# Reading a nanobody interface, one substitution at a time

The target is a DUF5675 family protein from Hymenobacter, possibly a single domain of it. Our binder is a nanobody.

Target sequence: MKTATLVVTRKWLSKKCTVGQLTLNGILFCYTLEDVVRKSGEAKVHSATAIPAGTYPVILNISNRFKKLMPLVQNVPGFAGVRIHPGNTAADTQGCLLVGLSKMQTNDKIYNSQAAYEQLMAKLVEFDRITLTIQ

Starting nanobody: QVQLVETGGGLVQPGGSLRLSCTASGFTSSIIVMTWYRQAPGKQRELVAVINLRPGTTNYTDSVRGRFTISRDNTKNMVYLQMNSLKPEDTAVYYCNVFLSSSWGQGTQVTVSS

Co-folded model of the target and the binder:
Amino acid sequence: MKTATLVVTRKWLSKKCTVGQLTLNGILFCYTLEDVVRKSGEAKVHSATAIPAGTYPVILNISNRFKKLMPLVQNVPGFAGVRIHPGNTAADTQGCLLVGLSKMQTNDKIYNSQAAYEQLMAKLVEFDRITLTIQ
Amino acid sequence: QVQLVETGGGLVQPGGSLRLSCTASGFTSSIIVMTWYRQAPGKQRELVAVINLRPGTTNYTDSVRGRFTISRDNTKNMVYLQMNSLKPEDTAVYYCNVFLSSSWGQGTQVTVSS
């Protein structure tokens, strides 16, 4: 059984978005962008709130929204349909995890998201099991 | 040279069945994920079914789940789409592909009509 362990480390948290780094099996792979991380007691803003820190199973299945084979992050409390997908800014997240090859110096945008996504997918299809840890 | 060849299409009545076949050759790396798409006249090409050959898992869109089955021949780079309980809305040209490939075959026409 071959397992992909994805770890997102949230490094740059702001009122606009959350930028981090993704490793695959301990090796730095790309940058990430998520919606705002909200504290306990803050209201969830639909399609604008980062998922809770934690470890989640991930499957690859067909997204009805995107009509593509995509990673689905499972068992996320209070969230449905959390995906890893291409996108550059918080406006593109809609509650999901975005990936990119580089980031803006101000940490509010990532770049080359489609390329990062395709490189990640090419790796993920090689594994029997996928987990995602957000920290 | 990447080549994708689809066969097995035809005319069938509603409720009928067809089995499509796909061969894929000329790829420089191991083929891990195979796909079927379809394109109805005037519509965009849409994903229908996926098989990941390494874990042997399958995935389907909601519109075909329970009616279509994607499978493979372990001894060849051949993939099949068994299509049961066919409906007029399944009428399309069907294409196979390797995941993330931009090369396409000619496809095979499936027509479901009374």

Numbering runs sequentially along each chain, not by an antibody scheme. The site on the target spans strand residues L60 to I62 and K67 to L69, helical residues E118, M121, A122, V125 and E126, and loop residues N64 and D128.

Every structure and binding effect here is a computed estimate, not a measurement. Each trial makes one substitution in the reference, the best nanobody so far, which changes only when a substitution is kept.

## 1. N59->H

N59, in CDR2, hydrogen-bonds to the target's L60 backbone and rests against its N61 and I62. Does N59->H render the binder less effective at binding?

Yes, the prediction is less effective. The variant has no reliable modelled placement. Perhaps histidine's ring cannot reproduce the fit of the smaller amide.

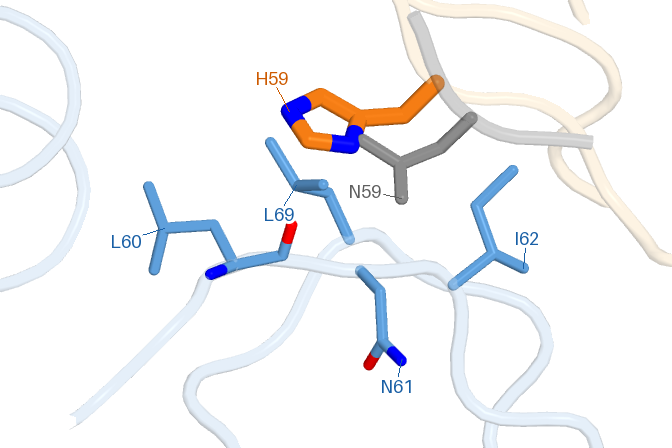
N59->H beside target L60, N61, I62 and L69, with the old side chain gray, the new one orange and the target's residues blue. Dashes in these pictures mark polar contacts in a single prediction; the text counts only contacts that most of the models share.

## 2. I32->V

I32, in CDR1, leans on the target's V125. If the binder carried I32->V, would binding get stronger?

No, predicted binding stays about the same, and I32 remains. The shorter valine only grazes target V125 and E126, suggesting that this contact contributes little.

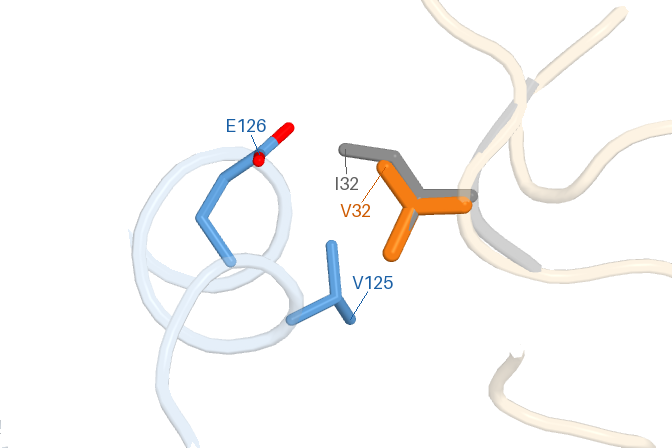
I32->V beside target V125 and E126.

## 3. F99->M

F99, in CDR3, lies against the target's L69, M121 and V125, a hydrophobic patch joining strand and helix. True or false: F99->M would favor binding.

False; it is predicted to disfavor binding, and the docking becomes uncertain. Methionine is hydrophobic too, but its flexible chain may be a poor replacement for a broad, rigid ring.

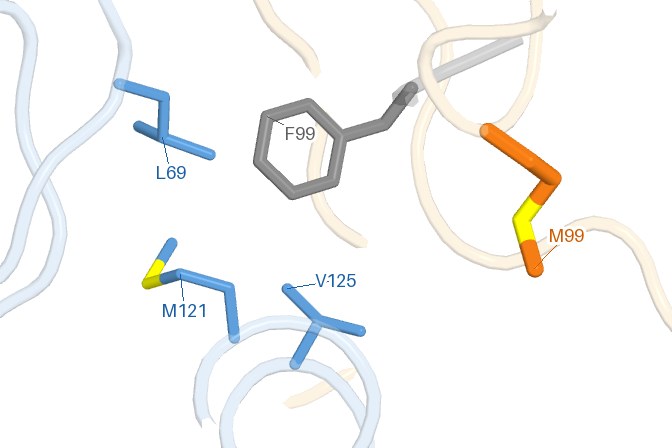
F99->M, laid onto the reference pose, with target L69, M121 and V125.

## 4. L100->D

L100, also in CDR3, touches A122 on the target's helix. Pick the word for binding with L100->D: stronger or weaker?

Weaker, by prediction, with no dependable binding arrangement. Aspartate brings a charge to a nonpolar contact near the target's acidic E118, which is probably unwelcome.

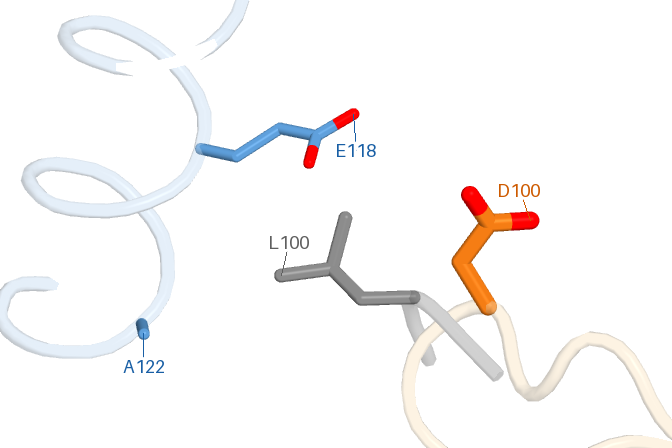
L100->D, laid onto the reference pose, with target E118 and A122.

## 5. F99->L

Return to F99 and its contacts with target L69, M121 and V125. Would the F99->L variant bind better or worse than the reference?

Worse, as modelled, and its position on the target is unresolved. Like methionine, leucine is greasy but has no ring, so hydrophobicity alone seems insufficient.

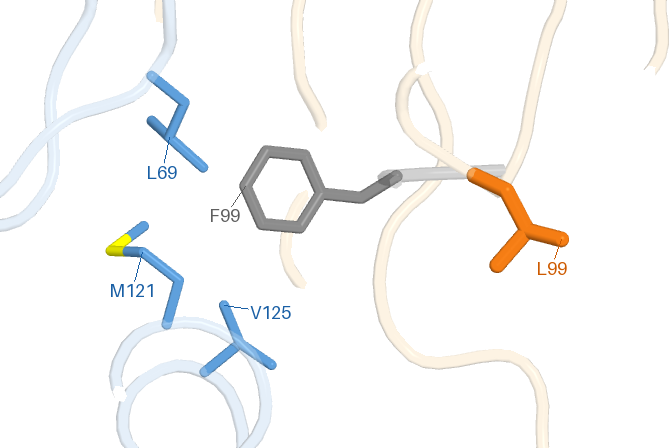
F99->L, laid onto the reference pose, with target L69, M121 and V125.

## 6. L100->I

Consider again L100, resting on the target's A122. Does its isomer, introduced by L100->I, make the binder less effective?

Yes, it is expected to be less effective, and no trustworthy complex emerges. Isoleucine branches closer to the backbone, which may alter the side chain's reach or the loop's shape.

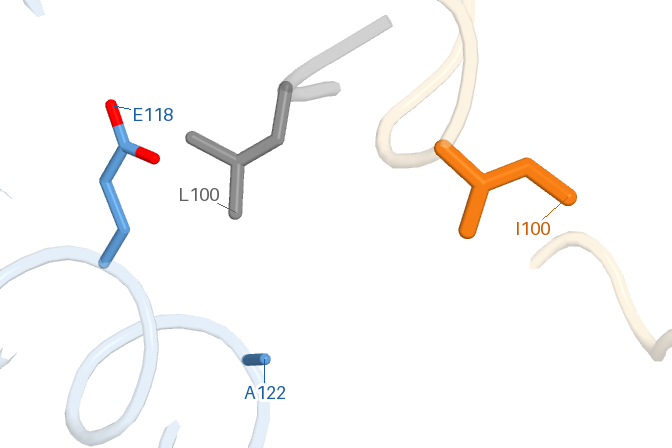
L100->I, laid onto the reference pose, with target E118 and A122.

## 7. R54->L

R54, in CDR2, lies along the target's E126, hydrogen-bonds to that residue's backbone and forms a salt bridge with target D128. With R54->L, would binding get stronger?

No, predicted binding weakens instead, and the placement is left in doubt. Leucine's side chain offers neither hydrogen bonds nor charge, a likely handicap at this acidic edge.

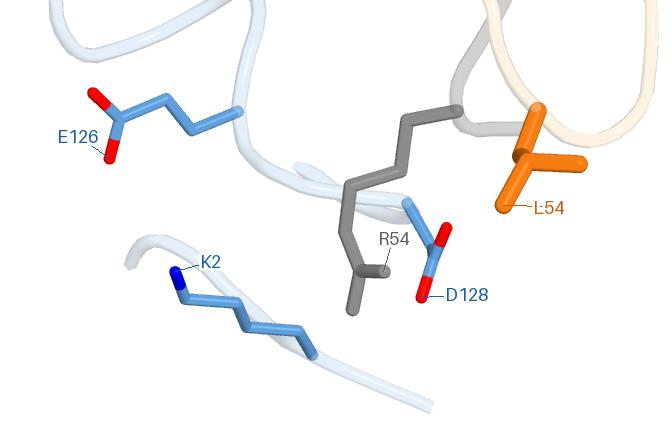
R54->L, laid onto the reference pose, with target K2, E126 and D128.

## 8. P55->K

P55, next along CDR2, only brushes the target's D128. True or false: P55->K would favor binding.

True, according to the prediction, so K55 is kept. It hydrogen-bonds to the backbone of target F127. A long, positive side chain plausibly suits this acidic neighborhood, though removing proline may also relax the loop.

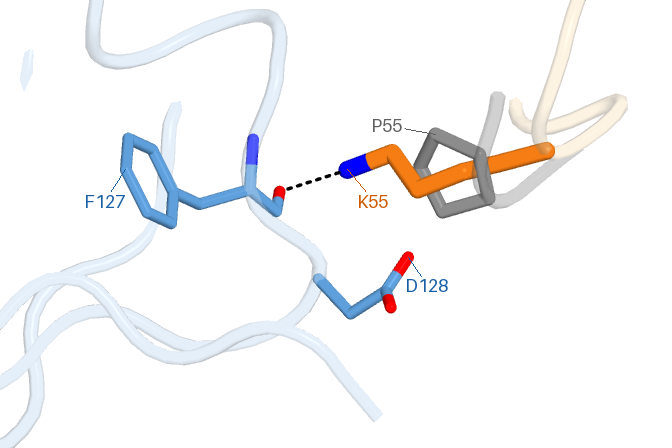
P55->K beside target F127 and D128.

## 9. F99->Y

F99 still covers target L69, M121 and V125. F99->Y adds a hydroxyl to its ring: is binding stronger or weaker?

Stronger, the prediction says, and Y99 joins K55 in the reference. Tyrosine covers the same residues, consistent with a preference for an aromatic ring. No new hydrogen bond to the target appears, so the contacts leave the gain unexplained.

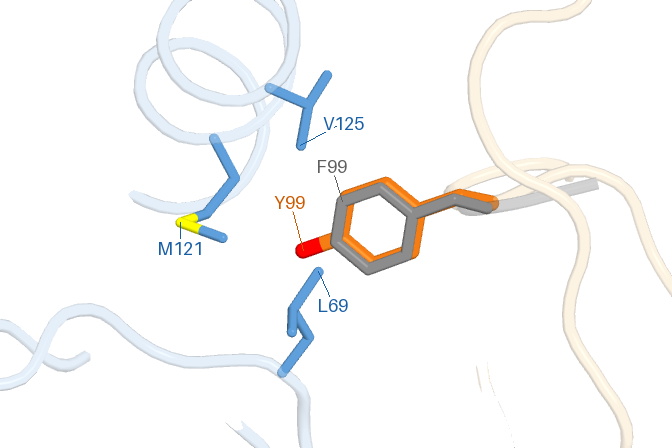
F99->Y beside target L69, M121 and V125.

## 10. Y99->L

Now Y99 spans target L69, M121 and V125. Would the Y99->L variant bind better or worse than the reference?

Far worse, as computed. Leucine retains target L69 but loses M121 and V125, and the binder's D62 loses a backbone hydrogen bond to target N64. It apparently takes a ring to bridge strand and helix from here.

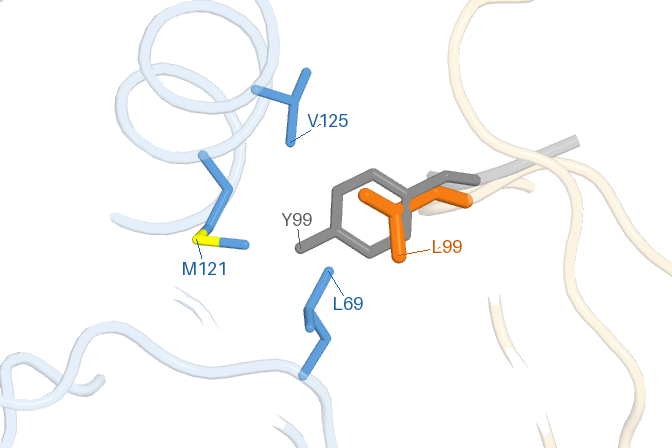
Y99->L beside target L69, M121 and V125.

## 11. V50->Y

In the current reference, V50 of CDR2 sits against the target's I62. Does V50->Y render the binder less effective?

Yes, it is predicted to be much less effective. Yet tyrosine touches target I62 and L69 and hydrogen-bonds to the target's L60 backbone. The binder's L47 and T61 also gain hydrogen bonds, to target K67 and N64 respectively, while its N59 loses contact with target I62.

The bulky ring may shift the interface into a poorer fit. Added contacts do not guarantee a better design.

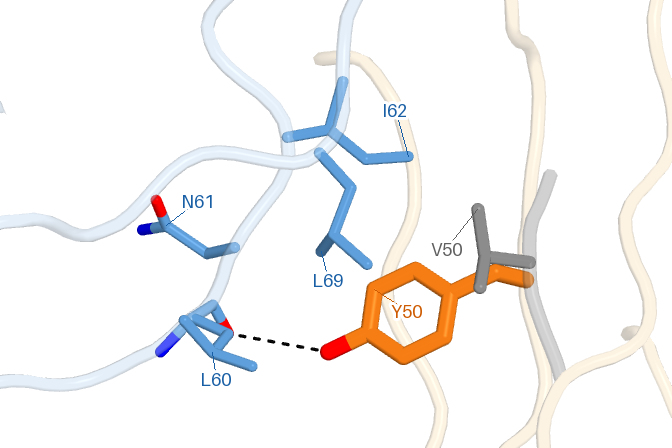
V50->Y beside target L60, N61, I62 and L69.

## 12. R54->Y

At this stage, R54 hydrogen-bonds to the target's E126 backbone. If the binder carried R54->Y, would binding get stronger?

No, it is expected to weaken. Tyrosine finds no lasting contact with the target. Together with leucine, this suggests that arginine's flexible reach and charge matter more than bulk.

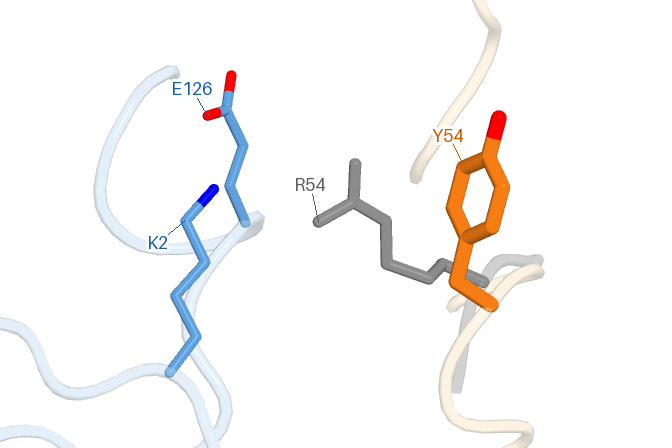
R54->Y beside target K2 and E126.

## 13. V50->F

Take V50 again, against the target's I62. True or false: V50->F would favor binding.

False; modelled binding suffers. Phenylalanine reaches target N61, I62 and L69, but the binder's K55 loses its hydrogen bond to target F127, and its N59 again parts from target I62. Both rings disturb the same neighbor, which points to crowding.

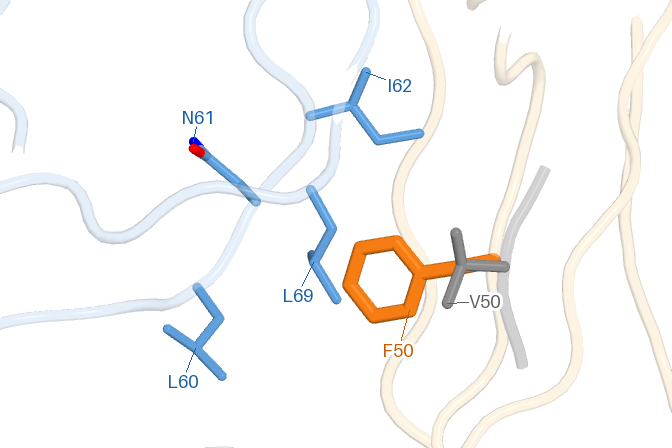
V50->F beside target L60, N61, I62 and L69.

## 14. V50->D

V50->D puts a similarly sized, charged residue where valine meets target I62. Stronger or weaker?

Much weaker, by prediction, and the binder cannot be placed with any assurance. Burying a carboxylate against hydrocarbon probably costs hydration with nothing in return. Position 50 seems to need both compactness and nonpolar character.

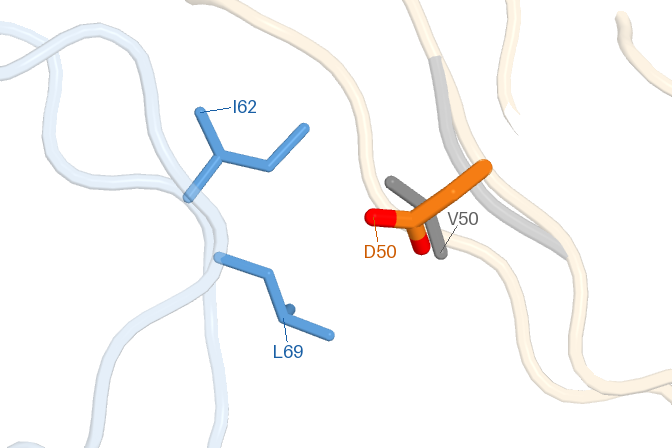
V50->D, laid onto the reference pose, with target I62 and L69.

## 15. N52->W

N52, in CDR2, hydrogen-bonds to the backbone of the target's V125. Would the N52->W variant bind better or worse than the reference?

Far better, as predicted, and W52 is kept. Tryptophan preserves that hydrogen bond while settling against target L60 and L69. Its indole combines a broad hydrophobic face with an NH donor, which likely suits nonpolar side chains beside exposed backbone.

Its neighbors adjust too. The binder's K55 gains a salt bridge with target D128, and its N59 a hydrogen bond to the target's I62 backbone. Meanwhile R54 and K55 give up their hydrogen bonds to the backbone of target E126 and F127.

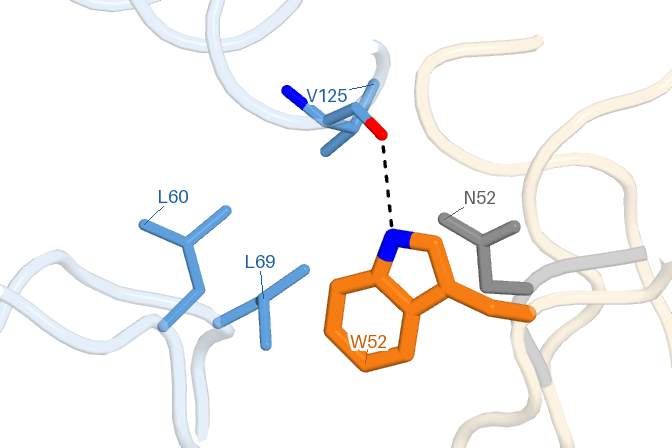
N52->W beside target L60, L69 and V125.

## 16. L100->F

L100 now touches the target's M121 as well as A122. Does L100->F make the binder less effective?

Yes, computed binding is weaker. Phenylalanine touches the same residues, and the binder's L47 even gains a backbone hydrogen bond with target K67, so the contacts do not explain the decline. Since aspartate and isoleucine also fare worse, leucine's particular shape may matter.

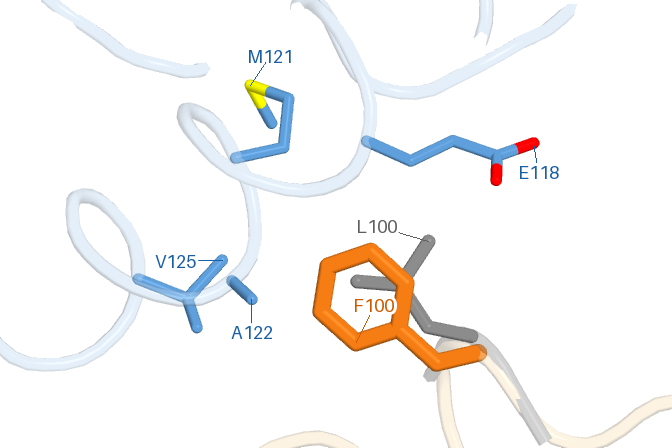
L100->F beside target E118, M121, A122 and V125.

## 17. W52->V

W52 lies against target L60 and L69 and hydrogen-bonds to the target's V125 backbone. With W52->V, would binding get stronger?

No, predicted binding weakens sharply. Valine makes only glancing contact with target V125. It lacks both tryptophan's reach and the side-chain hydrogen bonding available to tryptophan and asparagine, which probably accounts for the drop.

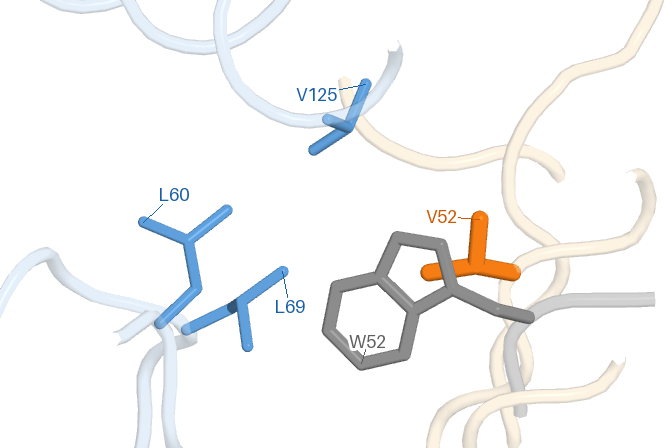
W52->V beside target L60, L69 and V125.

## What this target asks of a binder

The best design overall carries N52->W + P55->K + F99->Y. It is predicted to bind far better than the start, and its interface is modelled with confidence.

Final nanobody: QVQLVETGGGLVQPGGSLRLSCTASGFTSSIIVMTWYRQAPGKQRELVAVIWLRKGTTNYTDSVRGRFTISRDNTKNMVYLQMNSLKPEDTAVYYCNVYLSSSWGQGTQVTVSS

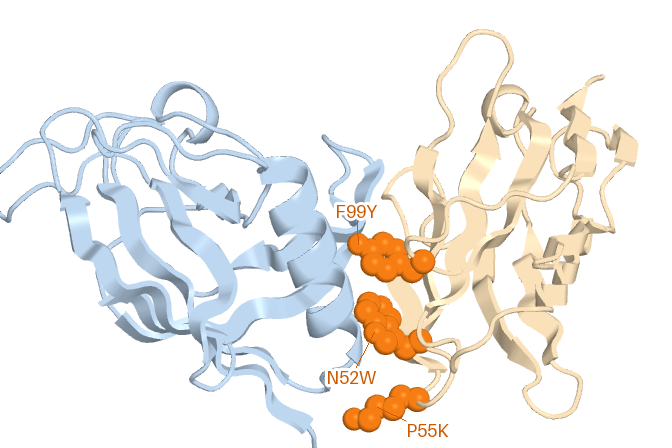
The final complex, with the target pale blue, the binder pale orange and the side chains that differ from the start as orange spheres.

The predictions favor aromatic cover for the target's hydrophobic L60, L69, M121 and V125. Binder position 52 does best with tryptophan, which also hydrogen-bonds to target backbone. Position 99 prefers tyrosine, then phenylalanine, over leucine or methionine.

At the acidic edge, they favor long, positive side chains: the binder's R54 and K55 both end up in salt bridges with target D128. Elsewhere, fit seems to count more than size. The binder does best with compact, nonpolar V50 against target I62, with L100 against target M121 and A122, and with N59 along the target's strand. Position 32 tolerates isoleucine or valine. The binder's framework residues E46, L47, T61 and D62 also touch the target, but their preferences are untested.

On these predictions, avoid aspartate at the nonpolar positions 50 and 100, aromatic bulk at either, and isoleucine at 100 or histidine at 59. Above all, keep the rings at 52 and 99 and the arginine at 54.